Minibinder substitutions against a TlpA family protein from Odoribacter

Target, a TlpA disulfide reductase family protein or one domain of it: MAAQAPDFTLPTPDGGQVSLYSVKGKLKIIDFWASWCGPCRMENPNMVKLYDDFKDKGLAVISVSLDERKAAWTQAIQKDGMPWVHVSDLKGWKSEVVKLYNVDSVPCILVLDENNRILAKNIRAEKLRAFVEERLGK

Starting binder: QSFWSMSDDERFELFEKALSLLNRSGEMPRKKAEKLKKAFDKAIETESEKDYEEFISLLEKMAEDYGFSDSFLAKFIEKMRSLRNQ

Co-folded model of the target and the binder:
């Protein structure tokens, strides 16, 4: 049985609260990143294209930022054009989600099914796209 | 402007730039990021030139370990040292 991803609830840029389990999709991606993380920023365009191609086919994305400054976080979202759900408690590596998910480095992603079971960790770029295509169709 | 006259936001922006320069490729390990942050926070807390230089020396050591392109990171480290002296 695939392990269950634990739920979490964190603030959005607008001050709302969003939980992982409230984000619905046939496949869900949790993306741990930060505005200062160069490799994260280099991968963001790939995620934008993937999301655009599959958002209407059941793909959901929730990005969790390890930024500690709101301005850096929100400016990076805007600059990289990431229109999906974004959350952060702005506590960096002291965030409880870091401990909850044992996040040892960024970038870090997980792919979940609709019941929040973990299907894959840390697949990126063409492997991530192939994984999504296999499950949601091309 | 000296490092000591900067606001907390300005100082943290410098710290984020240091992380960005170190993390130009590959993953940034949590333990290295936390070690660098701890040294940075200590320099701020103590307001000590010694602790500030220890932070810069740690940054320089990590940069060497990453096999950095020396132009951008070397210039940043030089700037950080000049901010101590003002």
């Amino acid at each position: 049985m695939a392990a269950q991803a634990p739920d979490f609830t964190l603030p959005t840029p607008d001050g709302g609260q969003v939980s992982l389990y409230s984000v619905k999709g046939k496949l869900k991606i949790i993306d741990f990143w930060a505005s200062w993380c160069g490799p994260c920023r280099m991968e963001n365009p790939n995620m934008v294209k993937l999301y655009d191609d599959f958002k209407d086919k059941g793909l959901a994305v929730i990005s969790v930022s390890l930024d500690e400054r709101k301005a850096a976080w929100t400016q990076a979202i805007q600059k990289d054009g990431m229109p999906w759900v974004h959350v952060s408690d702005l506590k960096g590596w002291k965030s409880e989600v870091v401990k909850l998910y044992n996040v040892d480095s960024v970038p870090c992603i997980l792919v979940l099914d609709e019941n929040n079971r973990i299907l894959a960790k840390n697949i990126r770029a063409e492997k991530l796209r192939a994984f999504v295509e296999e499950r949601l169709g091309k | 402007q000296s490092f000591w006259s900067m606001s907390d936001d300005e100082r943290f922006e410098l710290f984020e730039k240091a992380l960005s320069l170190l993390n130009r490729s590959g993953e940034m390990p949590r333990k290295k990021a936390e070690k660098l942050k701890k040294a940075f926070d200590k320099a701020i807390e103590t307001e000590s030139e010694k602790d500030y230089e220890e932070f810069i020396s740690l940054l320089e050591k990590m940069a060497e370990d990453y096999g950095f392109s020396d132009s951008f990171l070397a210039k940043f480290i030089e700037k950080m040292r000049s901010l101590r002296n003002q």

The site was mostly loops, including target residues W36 to P39, D67 to R69, W93, K94 and N102 to P107. The binder met it with its first two helices and the loop between them. All structures and outcomes here were computed, with effects judged by comparing modelled interfaces, and nothing was measured. Each variant was compared with the baseline, meaning the best design up to that point.

F12I/F68V came out ahead in the prediction and became the baseline. In the binder's first helix, F12 had rested against target E68 and R69, while the smaller isoleucine kept only R69 in this model. Binder loop position 68 made no lasting contact with either side chain. The contacts did not explain the gain.

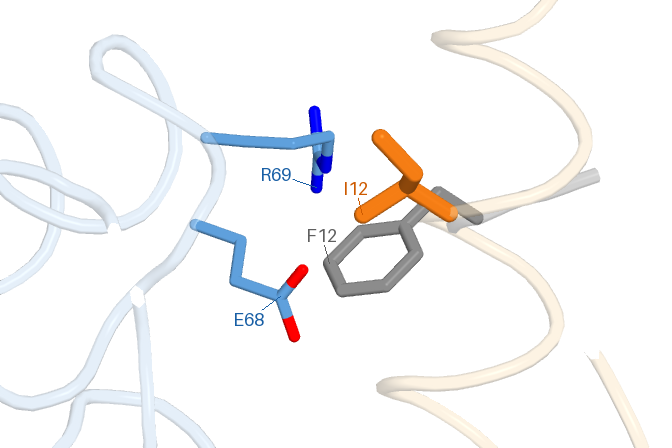
F12I beside target E68 and R69, with the old side chain gray, the new one orange and target residues blue. Dashes in these pictures mark polar contacts in a single prediction; a bond that most other predictions lack is treated as absent in the text.

L19I/G26P was predicted to diminish binding, and the binder could no longer be placed reliably. L19, in the first helix, had lain against target W36, and loop residue G26 had grazed target P39 and P107. Isoleucine branches closer to the backbone than leucine, and proline restricts a loop, so either could have disturbed the fit.

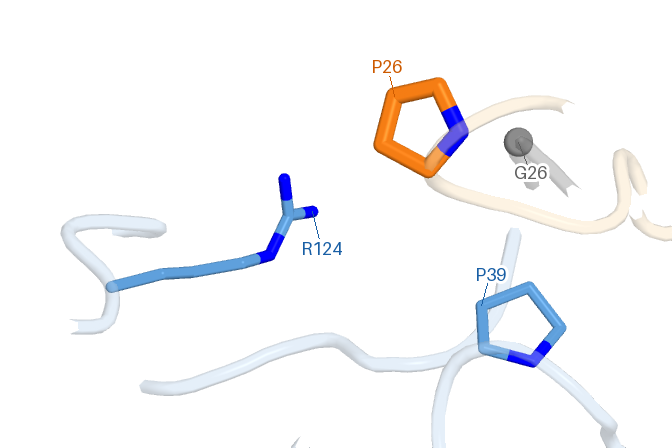
G26P with target P39 and R124.

L19A/K37V fell far behind in the prediction, with no dependable binding geometry. Alanine removed most of the side chain that had met target W36, and valine could not make the salt bridge from K37, in the second helix, to target E68. A hydrophobic contact and a charge pair were probably lost together.

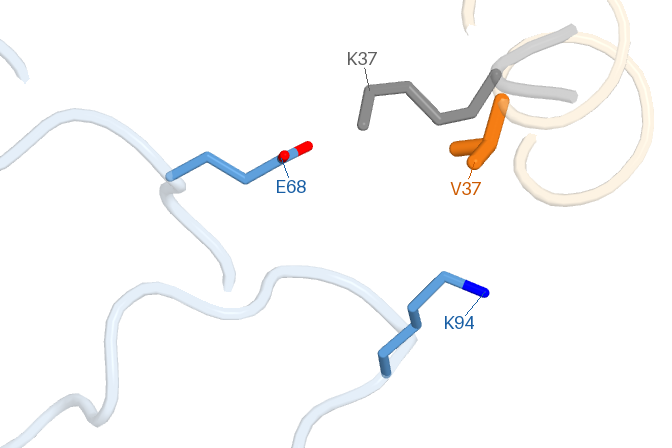
K37V superimposed on the earlier pose, with target E68 and K94.

R24E/E34D was computed to be strongly unfavorable and left the binder's placement uncertain. Loop residue R24 had only brushed target P39 and M42, while E34, in the second helix, had leaned on target W93. One substitution reversed a charge and the other shortened a side chain, but these modest contacts did not clearly account for so large a drop.

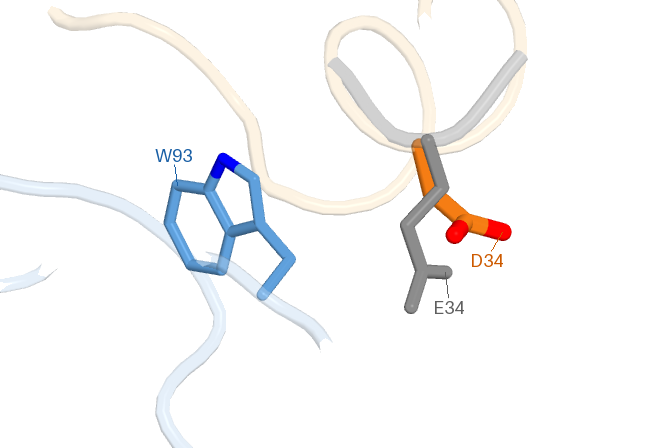
E34D beside target W93.

For E16M/R30I, the prediction was sharply diminished binding and no settled arrangement. Binder E16 had touched target W36 and formed a salt bridge with target R69, though it also sat near the like charge of target D67. R30, in the second helix, had stretched along target W93, V98 and D104, with a backbone hydrogen bond to D104. Both charges were removed, and the shorter isoleucine may have been unable to span that surface.

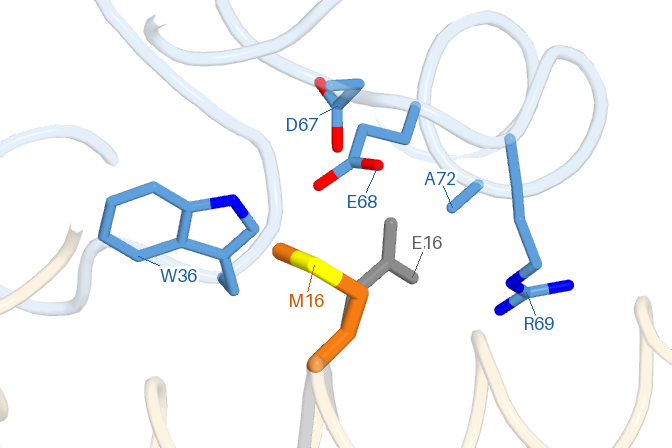
E16M overlaid on the earlier pose, with target W36, D67, E68, R69 and A72.

S25G/R30L also came out far behind, without a credible modelled complex. Binder S25 had made only glancing contact with target P39, though glycine could have loosened the loop. Leucine at position 30 kept hydrocarbon bulk but lacked arginine's reach and positive charge, which plausibly suited a patch combining target W93 with the acidic D104.

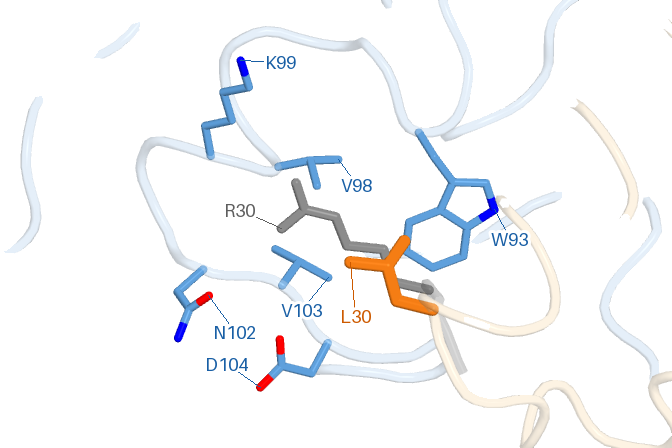
R30L placed on the earlier pose, with target W93, V98 and D104 among the residues drawn.

R30H/A33E was predicted to weaken binding greatly, and no trustworthy placement emerged. Both binder positions had faced target W93 from the second helix. Histidine is shorter than arginine and mostly neutral, while glutamate put bulk and charge where a methyl group had met the indole ring. Either could have been responsible.

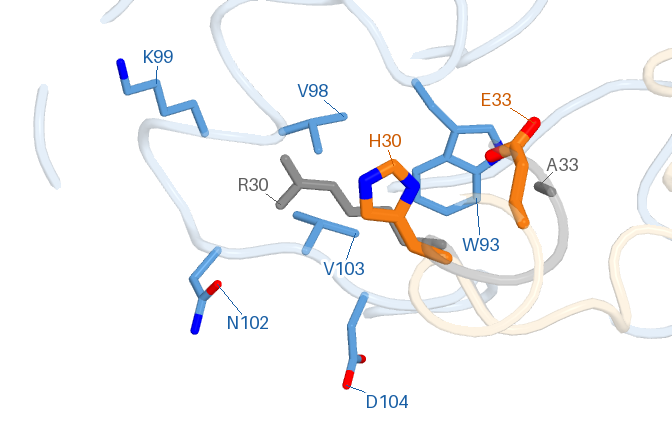
R30H/A33E with target W93, V98, D104 and nearby residues.

L19Y/S20A proved highly unfavorable in the calculation, which gave no reliable complex. These neighbors in the first helix had both contacted target W36. Alanine removed only a hydroxyl, whereas tyrosine added a large ring, so crowding at position 19 seemed the likelier cause.

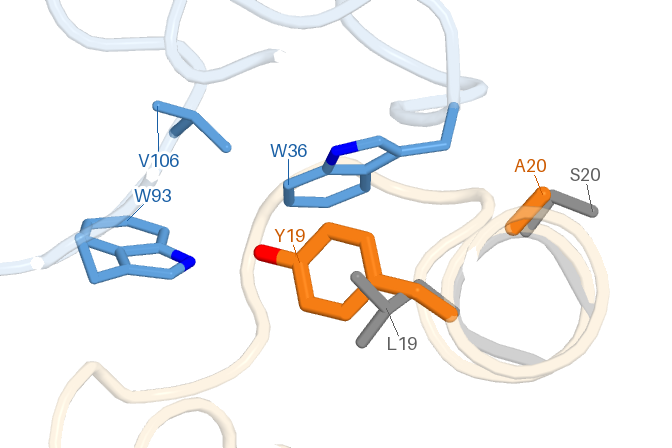
L19Y/S20A superimposed on the earlier pose, with target W36, W93 and V106.

N23S/K37R was predicted to boost binding greatly, and both substitutions were carried forward. In the binder's loop, N23 had touched target P39 and made a backbone hydrogen bond with target G38. Serine gave up the P39 contact, kept the G38 bond and added a hydrogen bond to the backbone of target W36. In the second helix, R37 preserved the salt bridge to target E68, although it lay near the positive target K94.

Elsewhere, binder D41 gained a salt bridge with target K94. Binder E16 lost its bridge to target R69 and came near the negative target E68, and binder E34 left target W93. The new hydrogen bond and charge pair may have outweighed these costs, but neither substitution could be credited alone.

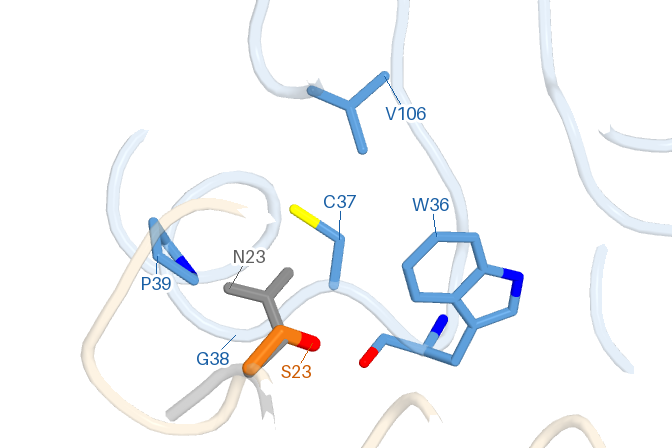
N23S with target W36, C37, G38, P39 and V106.

D9Q/A33M came out far behind the new baseline in the prediction, with the binder's position unresolved. D9, in the first helix, had formed a salt bridge with target R69, which neutral glutamine could not reproduce. Methionine demanded much more room than A33 beside target W93, so even a hydrophobic side chain may have been too large there.

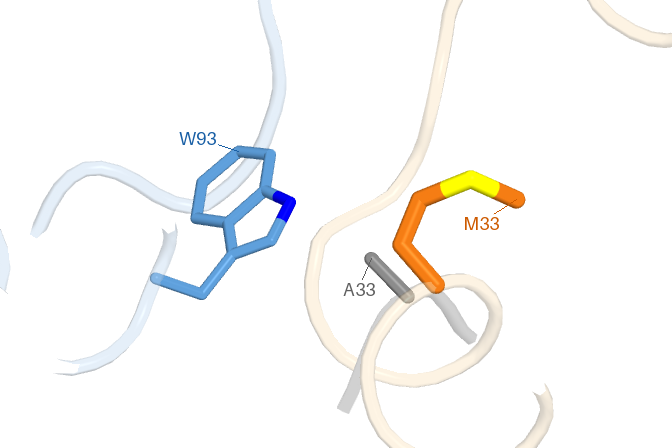
A33M beside target W93.

E16R/L19I was computed to be very unfavorable and yielded no convincing placement. Binder E16 had by then been touching target W36 and hydrogen bonding to the backbone of target E68. Arginine might have suited the acidic target D67 and E68, but it could not accept that hydrogen bond and brought a positive charge toward target R69. The accompanying change to L19, against target W36, kept the cause ambiguous.

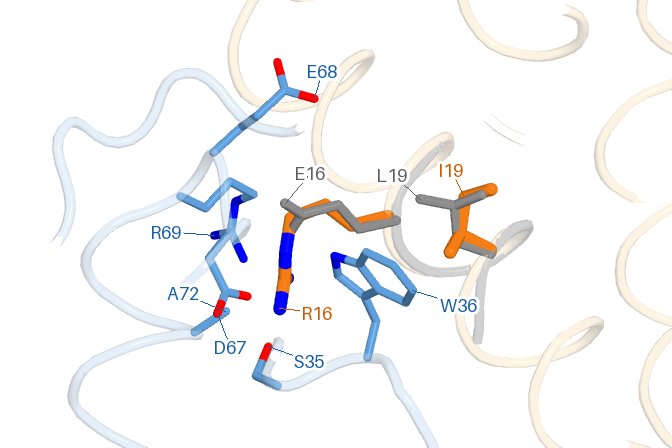
E16R/L19I overlaid on the earlier pose, with target W36, D67, E68, R69 and their neighbors.

With R24A/R37I, predicted binding diminished steeply and the complex became uncertain. Binder R24 had only skimmed target G38 and P39, whereas isoleucine at position 37 removed the salt bridge to target E68. That loss fitted the earlier K37V result, though a role for R24 could not be excluded.

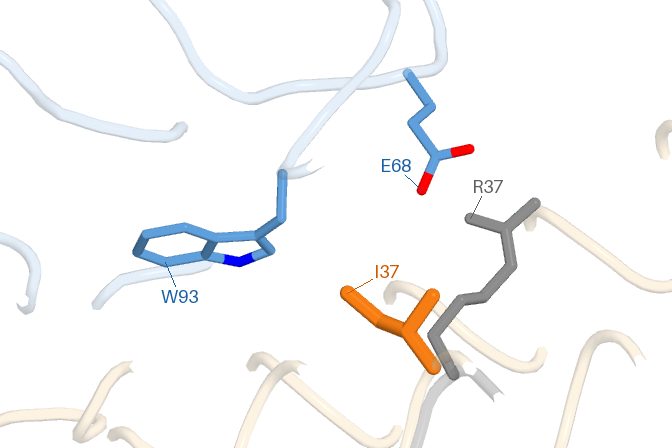
R37I placed on the earlier pose, with target E68 and W93.

G26E/S69Y came out ahead in the prediction and became the baseline. Binder loop position 26 grazed target P39 both before and after, and binder position 69 had no persistent contact as either serine or tyrosine. No new interaction at these positions explained the improvement.

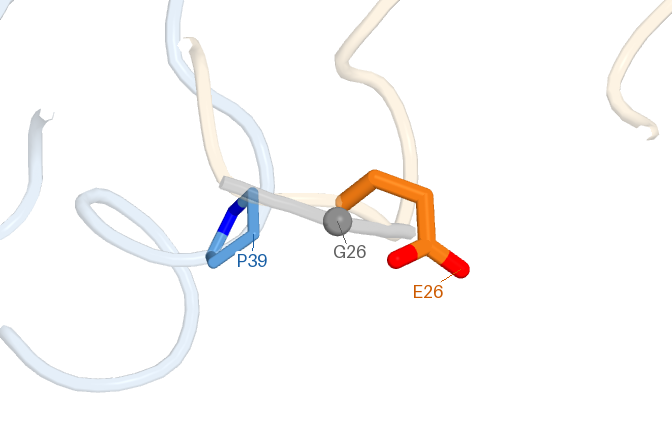
G26E beside target P39.

F15Y/S20A left predicted binding essentially unchanged and was not kept. In the first helix, tyrosine brushed target E68 much as F15 had, and alanine maintained the contact of S20 with target W36. The serine hydroxyl therefore appeared dispensable, which pointed further toward L19Y as the trouble in L19Y/S20A.

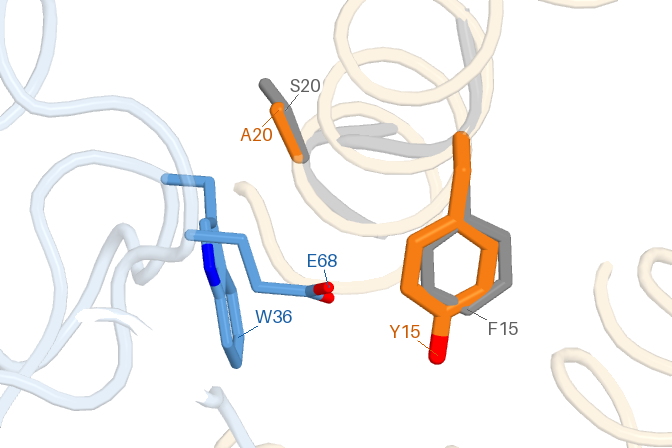
F15Y/S20A with target W36 and E68.

E26R/M28L came out level in the prediction, so the baseline stood. Binder position 26 stayed in marginal contact with target P39 despite the charge reversal. Leucine, like loop residue M28, lay against target W36 and kept the backbone hydrogen bond with target V106, suggesting that either hydrophobic side chain could serve.

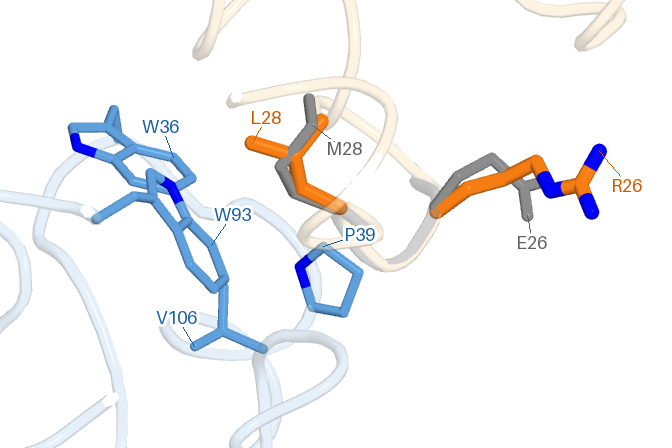
E26R/M28L with target W36, P39, W93 and V106.

E26M/E27L was computed to be about neutral and was not adopted. Methionine made the same faint contact with target P39. Leucine exchanged the hydrogen bond from binder E27 to target S105 for light contacts with target P39 and S105 to P107. That bond was apparently not essential.

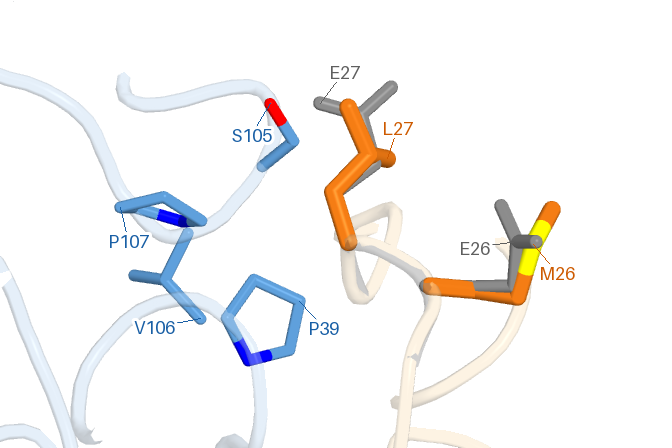
E26M/E27L with target P39, S105, V106 and P107.

E13D/A33E was predicted to diminish binding severely, leaving no well-defined complex. E13, in the first helix, had lain against target R69, and aspartate kept its charge on a shorter chain. Replacing A33 with glutamate was the more drastic change and probably crowded target W93.

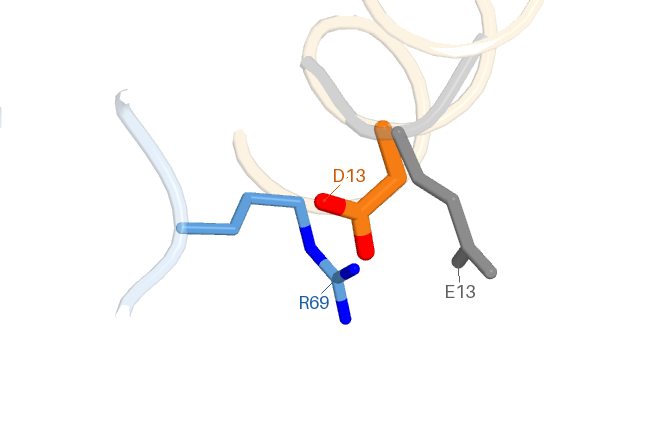
E13D superimposed on the earlier pose, with target R69.

R30A/A33E landed far behind in the prediction, also without a reliable placement. Alanine stripped away the long side chain that had covered target W93, V98 and D104. Shrinking binder position 30 did not rescue glutamate at position 33, and both substitutions may have spoiled the fit around target W93.

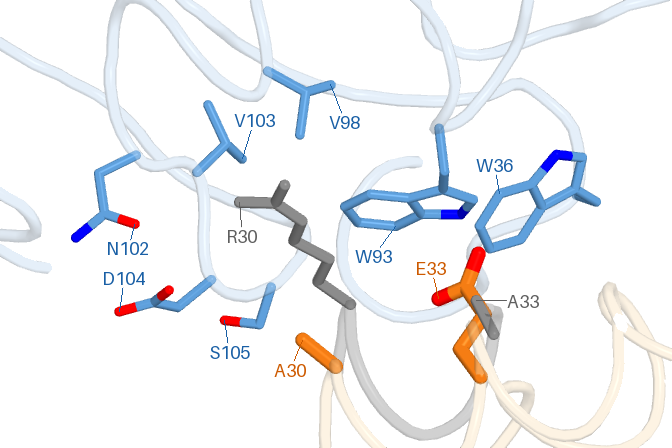
R30A/A33E overlaid on the earlier pose, with target W93, V98, D104 and surrounding residues.

E13D/R30K made little difference to predicted binding and was not retained. Binder D13 formed a salt bridge with target R69, and K30 preserved arginine's contacts with target W93, V98 and D104, including the backbone hydrogen bond. Binder D9 gained close contact with target R69 and binder M28 a backbone hydrogen bond to target S105, while binder S23 lost its bond to target W36. The result suggested that a long, positive side chain sufficed at position 30, and that A33E had been the main liability in E13D/A33E.

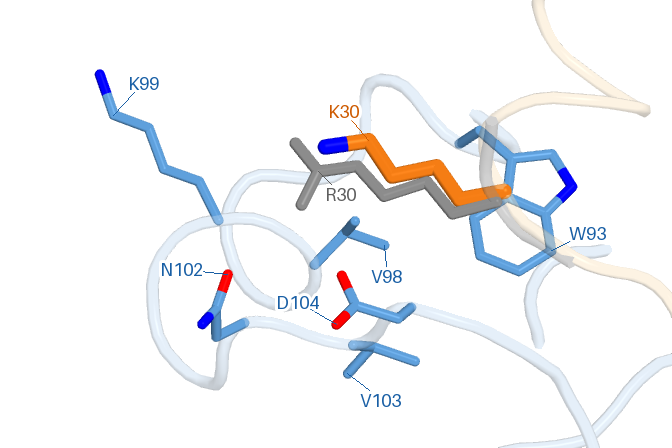
R30K with target W93, V98, D104 and adjacent residues.

The best design overall carried F12I/N23S/G26E/K37R/F68V/S69Y. It came out far ahead of the start in the prediction, with a confidently modelled interface.

Final binder: QSFWSMSDDERIELFEKALSLLSRSEEMPRKKAEKLRKAFDKAIETESEKDYEEFISLLEKMAEDYGVYDSFLAKFIEKMRSLRNQ

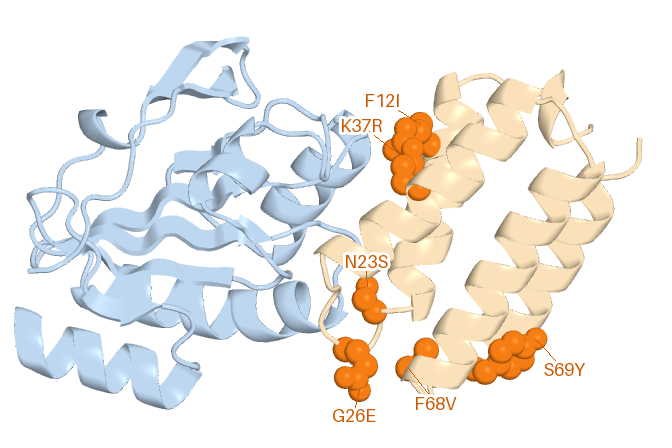
The final complex, with the target pale blue, the binder pale orange and side chains that differ from the start as orange spheres.

Overall, the predictions favored a binder that fitted closely around two target tryptophans. At target W36, they favored leucine at binder position 19, serine or alanine at 20, and methionine or leucine at 28. At target W93, they favored alanine at binder position 33 and arginine or lysine at 30. Backbone hydrogen bonds from binder positions 23, 28 and 30 to target G38, V106 and D104 accompanied this packing. The favored polar arrangement included S23 with R37, the latter paired with target E68, along with binder E16 by the backbone of target E68, binder D9 at target R69 and binder D41 at target K94.

Binder positions 15, 26 and 27 appeared more tolerant, although the variant with proline at 26 fell behind. The predictions disfavored variants that replaced L19, E16, R24 or D9, enlarged A33, or removed the long positive side chain at 30 or 37. Because every variant carried two substitutions, these preferences remained inferences, best supported where they recurred with different partners.